# Nanobody substitutions against a Runella Hpt domain-containing protein

The target is an Hpt domain-containing protein from Runella.

Target sequence: MIDYNRLQQIYGDDKSYIAEMFETFLQDALPDFGLIPDFIVRQDWGSLAQLIHKVKPSLGMVGLSDLEEQLNEIEMRAKTNPNASQIEALWQSAQGDLEKAVIILRDTMTKF

Starting nanobody, numbered sequentially along the chain: EVQLVESGGGLVQAGGSLRLSCVASGIIFSNGLMAWYRQPPGNERDWVATIASGITAYADSVKGRFTVSRDNAKNTLYLQMNSLEPEDTATYYCWDAWRNIWGQGTLVTVSS

Structure prediction before any mutation:
């Protein structure tokens, strides 16, 4: 799940700094993703796309490249041809994967 | 108003056990991503344990001694703390990640 090639490209082998970036994501960035369901329920596709655009880079900064792509798909659908049930299904899958990723990030930090 | 309320803290001798509870009050219902943090006197808040979808992770300092669990029917998060050490003395906080809500904390004091 963690894209270690991307982490090496961004941070090299600085595991202490990577652990700091993981902690920052888990404490500071992660809660903003919790706003996504409200915009989907309200079918506020403009605000949904803006929020995802803002928060999506944080996934890349911690090596969650597959999740970043999943959020990018949601953003693109919100901008072009939104379908509420399709977007909700994509988010439910991404949310589940993100919850698993949180555990993996925490476990990885303990091995640093 | 939605609140997380911790309880179960107190004074305990080293080697003892405590069970902390965190009850969500109000209309909030969450079975997603939750965590325990602690703040030792005069120090920064430290991560203790995380639970998501029945998967858990622990800080090295508590691994094997602490167990996080959740009762979704009671909307309650638990932290079972065994083999307590004086270094475990802290105010313990629960956190609902998706709503970014912190409890007010419960003090645990471990005497030698």
């Amino acid at each position: 799940m963690i894209d270690y090639n991307r982490l090496q490209q961004i941070y090299g082998d600085d595991k202490s700094y990577i652990a700091e970036m993981f902690e920052t994501f888990l404490q500071d960035a992660l809660p903003d993703f919790g706003l996504i369901p409200d915009f989907i329920v309200r079918q506020d596709w403009g605000s949904l796309a803006q929020l995802i655009h803002k928060v999506k880079p944080s996934l890349g900064m911690v090596g969650l490249s597959d999740l970043e792509e999943q959020l990018n798909e949601i953003e693109m659908r919100a901008k072009t041809n939104p379908n509420a049930s399709q977007i909700e299904a994509l988010w439910q899958s991404a949310q589940g994967d993100l919850e698993k990723a949180v555990i993996i990030l925490r476990d990885t930090m303990t091995k640093f | 108003e939605v609140q997380l309320v911790e309880s179960g803290g107190g004074l305990v001798q080293a080697g003892g056990s405590l069970r902390l509870s965190c009850v969500a009050s109000g209309i909030i219902f969450s079975n997603g991503l939750m965590a325990w943090y602690r703040q030792p006197p005069g120090n920064e808040r430290d991560w203790v344990a995380t639970i998501a979808s029945g998967i858990t992770a622990y800080a090295d300092s508590v691994k094997g001694r602490f167990t996080v669990s959740r009762d979704n029917a009671k909307n309650t998060l638990y932290l079972q703390m065994n083999s307590l050490e004086p270094e475990d003395t802290a105010t313990y906080y629960c956190w609902d990640a998706w709503r970014n809500i912190w409890g007010q904390g419960t003090l645990v004091t471990v005497s030698s």

All structures and binding effects described here are computed rather than measured.

Candidate 1. In the nanobody, Thr56 goes to Ile and Trp98 to Asn. Thr56, in CDR2, grazes target Ile103; Trp98, in CDR3, lies against target Leu30, Phe33, Leu98 and Glu99, and hydrogen-bonds to that glutamate. The predicted effect on affinity is detrimental, so the starting design remains the template. No reliable pose emerges, but a small amide is unlikely to cover the hydrophobic surface an indole does.

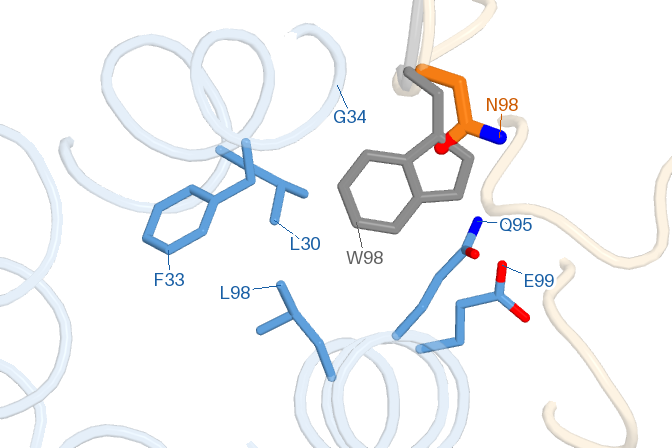
Trp98 to Asn, overlaid on the template's pose near target Leu30, Phe33, Leu98 and Glu99, with the old side chain gray, the new one orange and target residues blue. Each close-up shows one of several predicted models, with close polar atoms joined by dashes; the text follows the consensus of the predictions, so the two can differ.

Candidate 2. Ala57 to Ile in CDR2 accompanies Trp95 to Phe in CDR3. The old residues rest on target Ile103 and Pro31, respectively. The pair is predicted to be roughly affinity-neutral, and the template stays. Both positions remain hydrophobic, but with the pose uncertain I cannot tell harmless changes from offsetting ones.

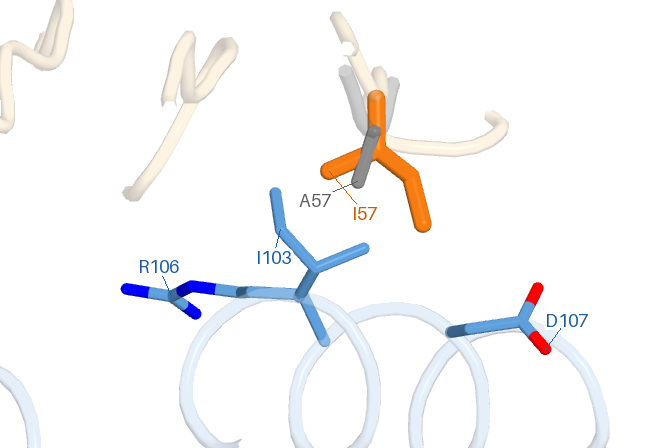
Ala57 to Ile, with target Ile103, Arg106 and Asp107.

Candidate 3. Gly32 to Asn changes a CDR1 residue that brushes target Glu99, while Ala57 to Leu changes the contact with target Ile103. This variant should bind less tightly than the template. It has no dependable pose; the backbone may need glycine's freedom, or leucine may fit poorly.

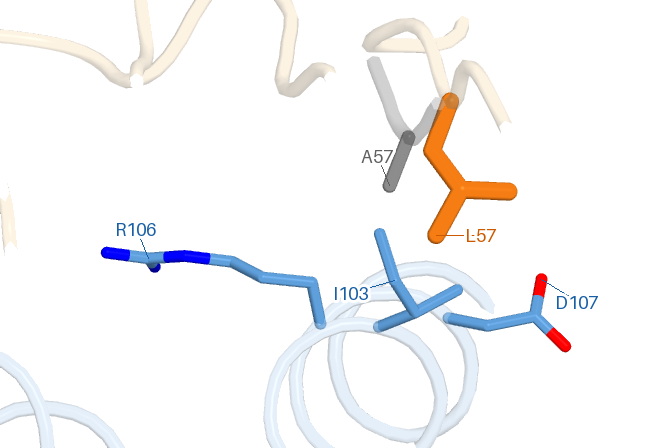
Ala57 to Leu, with target Ile103, Arg106 and Asp107.

Candidate 4. Consider Ala57 to Val, again at target Ile103, with Arg99 to Asn at a CDR3 position lacking steady target contact. Predicted affinity is raised, and this becomes the template. Val57 reaches target Arg106 as well as Ile103, although nanobody Thr50 loses its packing against Ile103. A compact branched side chain plausibly fills this space better. Asn99 makes no steady contact either, but could contribute indirectly.

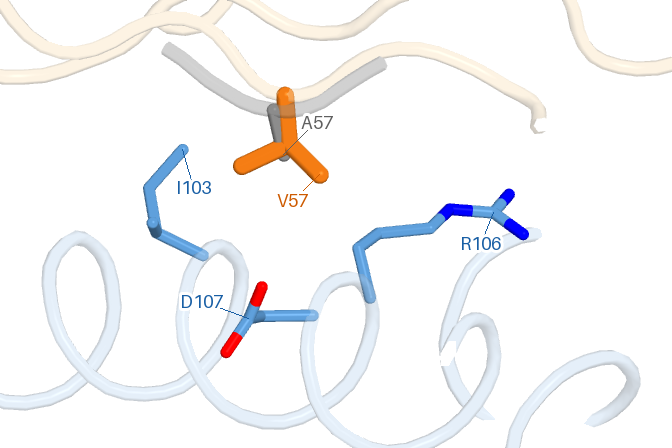
Ala57 to Val, with target Ile103, Arg106 and Asp107.

Candidate 5. Leu33 to Ile alters CDR1 where it meets target Val102, and Val57 to Leu alters the contact with target Ile103 and Arg106. With these substitutions, the target is expected to be held far more weakly. The pose is unresolved. Both keep their hydrophobic character, so shape is the likely problem, and leucine at 57 has now appeared in two losses.

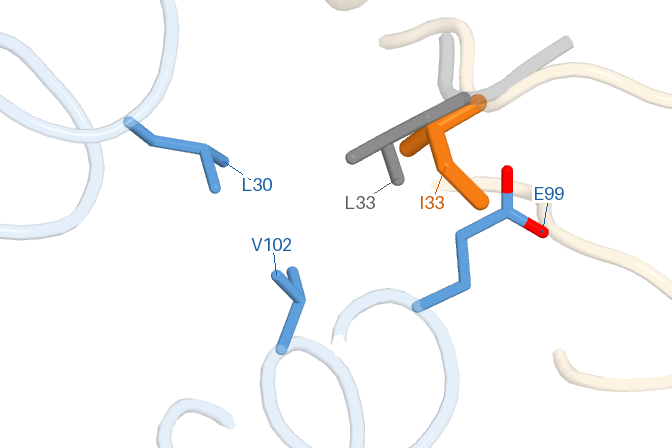
Leu33 to Ile, overlaid on the template's pose near target Leu30, Glu99 and Val102.

Candidate 6. Ala52 to His and Val57 to Tyr both fall in CDR2, where the old residues touch target Ile103 and Val57 also touches Arg106. The computed effect on affinity is strongly detrimental. No convincing pose is found; I suspect two rings crowd the target helix.

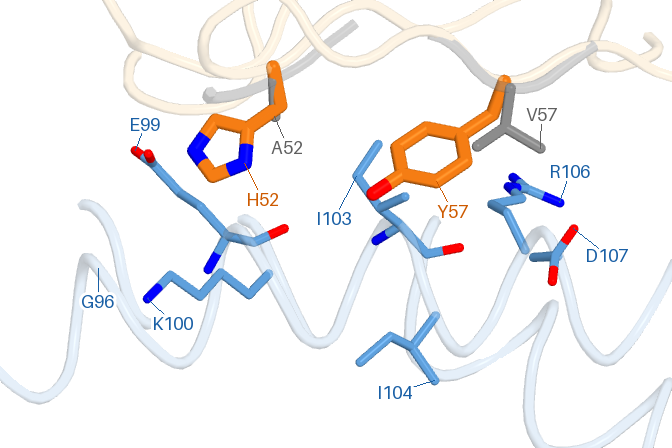
Val57 to Tyr and Ala52 to His, overlaid on the template's pose near target Glu99, Ile103, Arg106 and Asp107.

Candidate 7. In CDR3, Ala97 goes to Val and Asn100 to Asp. Ala97 only skims target Pro31, while Asn100 rests against it. The pair is predicted to be strongly affinity-enhancing and forms the new template. Val97 packs against target Leu30, Asp100 keeps the proline contact, and nanobody Trp95 gains target Gln27. Extra hydrophobic burial by valine is an attractive explanation, though the substitutions are not separated.

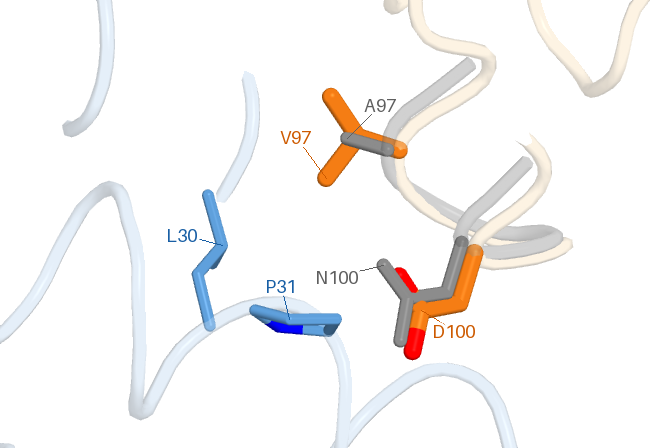
Ala97 to Val and Asn100 to Asp, with target Leu30 and Pro31.

Candidate 8. Ala52 to Trp and Ser53 to His replace CDR2 neighbors that contact target Ile103 and, faintly, Glu99. This variant should bind much less tightly than the template. Its placement is uncertain, but a second large loss involving a ring at 52 suggests there is little room here.

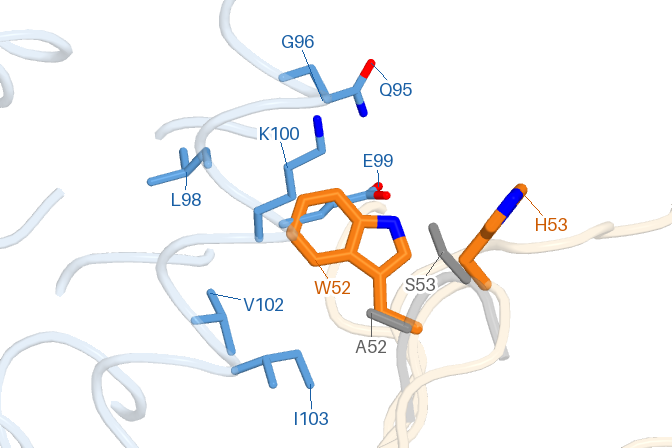
Ala52 to Trp and Ser53 to His, overlaid on the template's pose near target Glu99, Val102 and Ile103.

Candidate 9. Take Ile55 to Asp, at a CDR2 contact with target Ile103, together with Asp100 back to Asn beside target Pro31. Modelled affinity rises, and both substitutions enter the template. Each position keeps its partner, and nanobody Trp98 adds target Gly34. These contacts do not readily explain the gain. Still, improvement without Asp100 supports the idea that Val97 matters more in candidate 7.

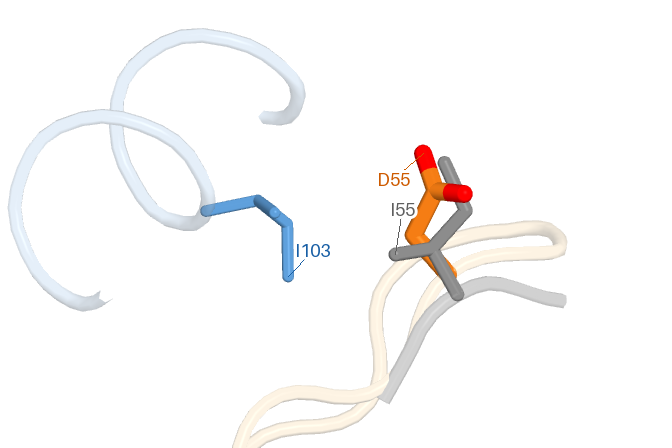
Ile55 to Asp, with target Ile103.

Candidate 10. Leu33 to His changes the contact with target Val102, and Thr50 to Ile changes a CDR2 residue in marginal contact with target Val102, Ile103 and Arg106. Were these adopted, the predicted hold on the target would be far weaker. There is no trustworthy pose. A polar imidazole probably suits valine poorly, though Ile50 may share the blame.

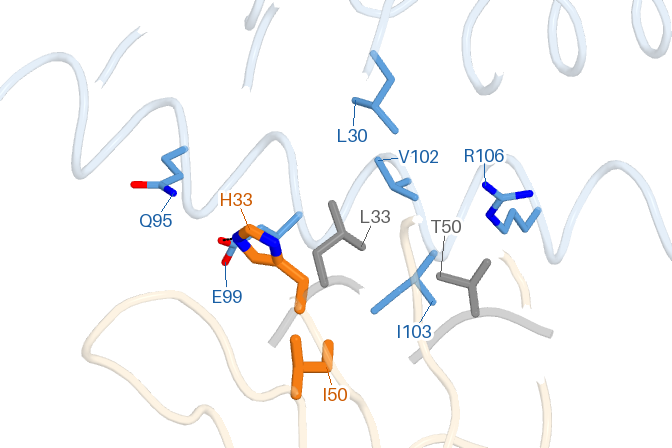
Leu33 to His and Thr50 to Ile, with target Leu30, Val102, Ile103 and Arg106.

Candidate 11. Asp55 goes to Arg and Trp98 to Leu. Asp55 touches target Ile103; Trp98 spans target Leu30, Phe33, Gly34, Gln95, Leu98 and Glu99, with its hydrogen bond to the last. The expected effect on affinity is severely detrimental. Arg55 still meets Ile103, but Leu98 of the nanobody retains only Leu30 and Gly34, and the hydrogen bond is gone. Hydrophobicity alone seems no substitute for the indole's breadth and NH, although the charge reversal at 55 may also cost something.

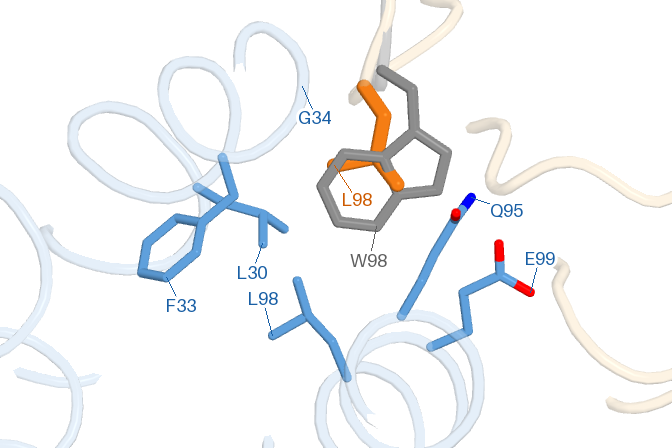
Trp98 to Leu, with target Leu30, Phe33, Gly34, Gln95, Leu98 and Glu99.

Candidate 12. Leu33 to Lys and Val97 to Leu replace the residues lying on target Val102 and Leu30, respectively. The prediction is strongly affinity-reducing. Lacking a firm pose, I can only infer that a charge is unwelcome against valine, or that leucine is too long at 97.

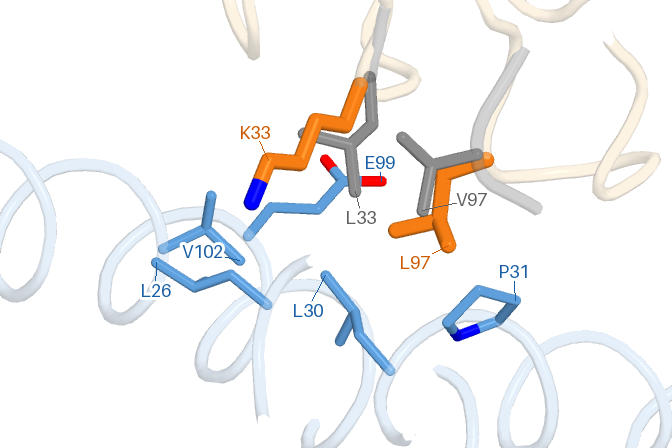
Leu33 to Lys and Val97 to Leu, overlaid on the template's pose near target Leu30, Pro31 and Val102.

Candidate 13. Leu33 to Asn comes with Asn100 to Val, at the contacts with target Val102 and Pro31. The variant should bind far less tightly than the template. No pose is well defined. Asparagine branches like leucine but is polar, so lost hydrophobic packing is plausible; Val100 cannot be judged separately.

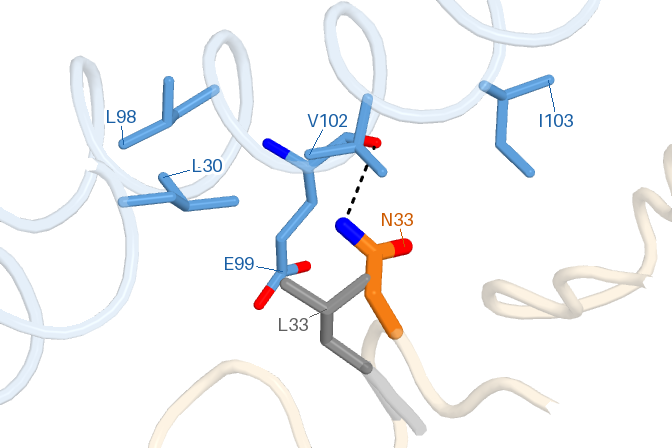
Leu33 to Asn, with target Leu30, Val102 and Ile103.

Candidate 14. Consider Ala52 to Ser and Tyr58 to Leu in CDR2, where Ala52 sits on target Ile103 and Tyr58 lightly touches target Thr110. Predicted affinity is essentially neither raised nor lowered, and the template is kept. Both contacts persist as before. Serine's tolerance, set against histidine and tryptophan, suggests that size matters more than polarity at 52.

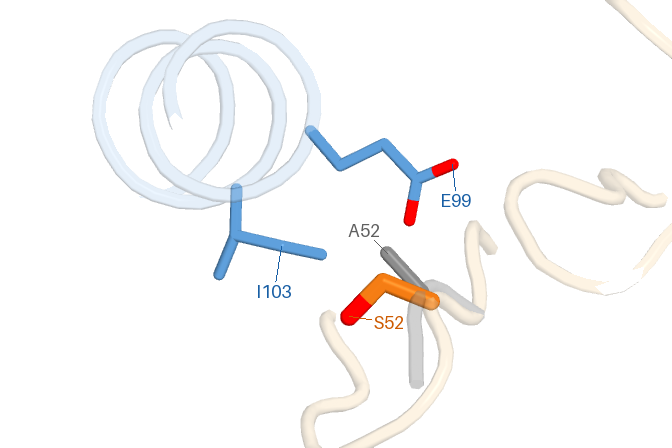
Ala52 to Ser, with target Glu99 and Ile103.

Candidate 15. Leu33 to Pro and Asp55 to Ala shorten the residues facing target Val102 and Ile103. With this pair, the target should be held much more weakly. The pose is again unreliable. Proline removes both leucine's reach and a backbone NH, which could disturb the local fold, while the part played by Ala55 is unknown.

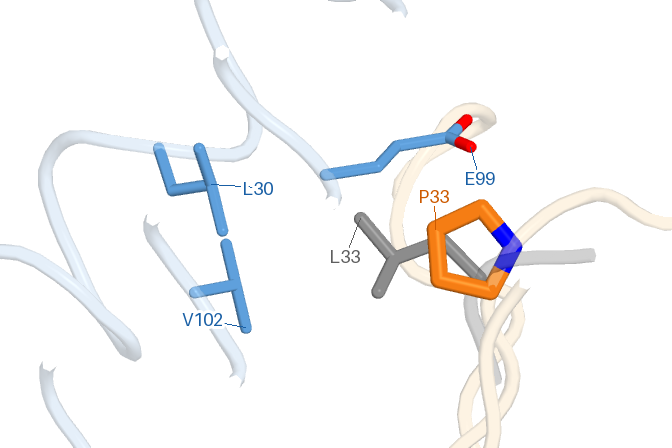
Leu33 to Pro, overlaid on the template's pose near target Leu30, Glu99 and Val102.

Candidate 16. Asn31 to Asp changes a CDR1 residue grazing target Glu99, and Asn100 to Gly removes the side chain against target Pro31. The predicted effect on affinity is detrimental. Asp31 stays marginally in touch with Glu99, while Gly100 hardly reaches Pro31. Either repulsion between the carboxylates or the lost packing could account for it.

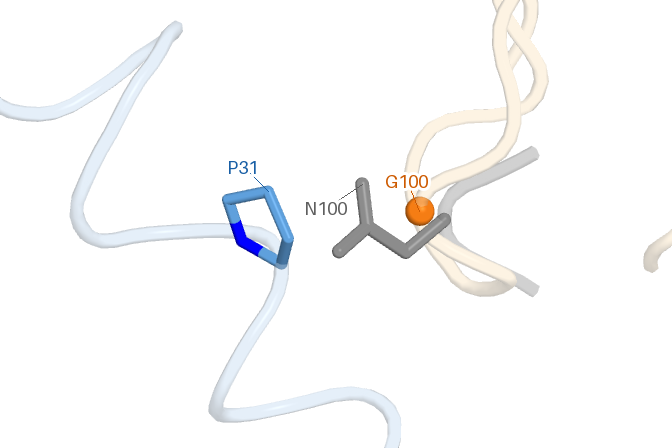
Asn100 to Gly, with target Pro31.

The best design is candidate 9, which carries Ile55 to Asp, Ala57 to Val, Ala97 to Val and Arg99 to Asn. It is predicted to bind far better than the start, with a confidently modelled interface.

Final sequence: EVQLVESGGGLVQAGGSLRLSCVASGIIFSNGLMAWYRQPPGNERDWVATIASGDTVYADSVKGRFTVSRDNAKNTLYLQMNSLEPEDTATYYCWDVWNNIWGQGTLVTVSS

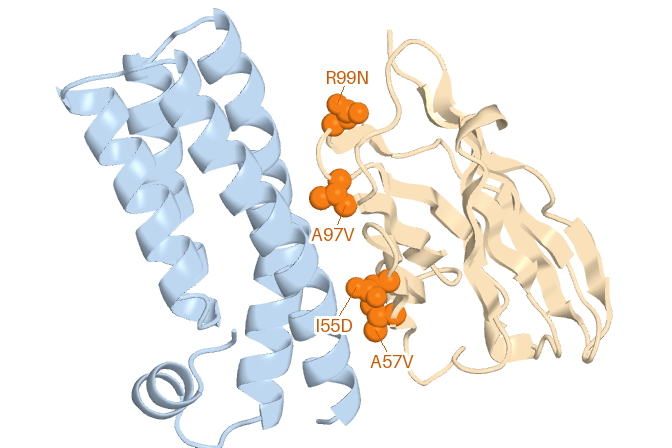
The final complex, with the target pale blue, the nanobody pale orange and side chains that differ from the start as orange spheres.

The predictions favor close-fitting, largely hydrophobic cover of the target's helices; since substitutions come in pairs, each preference is an inference. In CDR3, they favor Trp98 across the patch around target Leu30, Phe33 and Leu98, hydrogen-bonding to Glu99, with compact Val97 on target Leu30. Trp95 and an Asn or Asp at 100 cover target Pro31. Against target Val102 they favor Leu33, as every candidate replacing it, even with isoleucine, fares far worse.

Around target Ile103, the preference is for Ala or Ser at 52 and Val at 57, with Asp accommodated at 55. Val57 also reaches target Arg106 and Asp107, while framework Trp47 packs against Arg106 and Tyr37 hydrogen-bonds to it, though neither framework residue is varied. The predictions argue against rings at 52, leucine or tyrosine at 57, smaller residues at 98, and any departure from leucine at 33.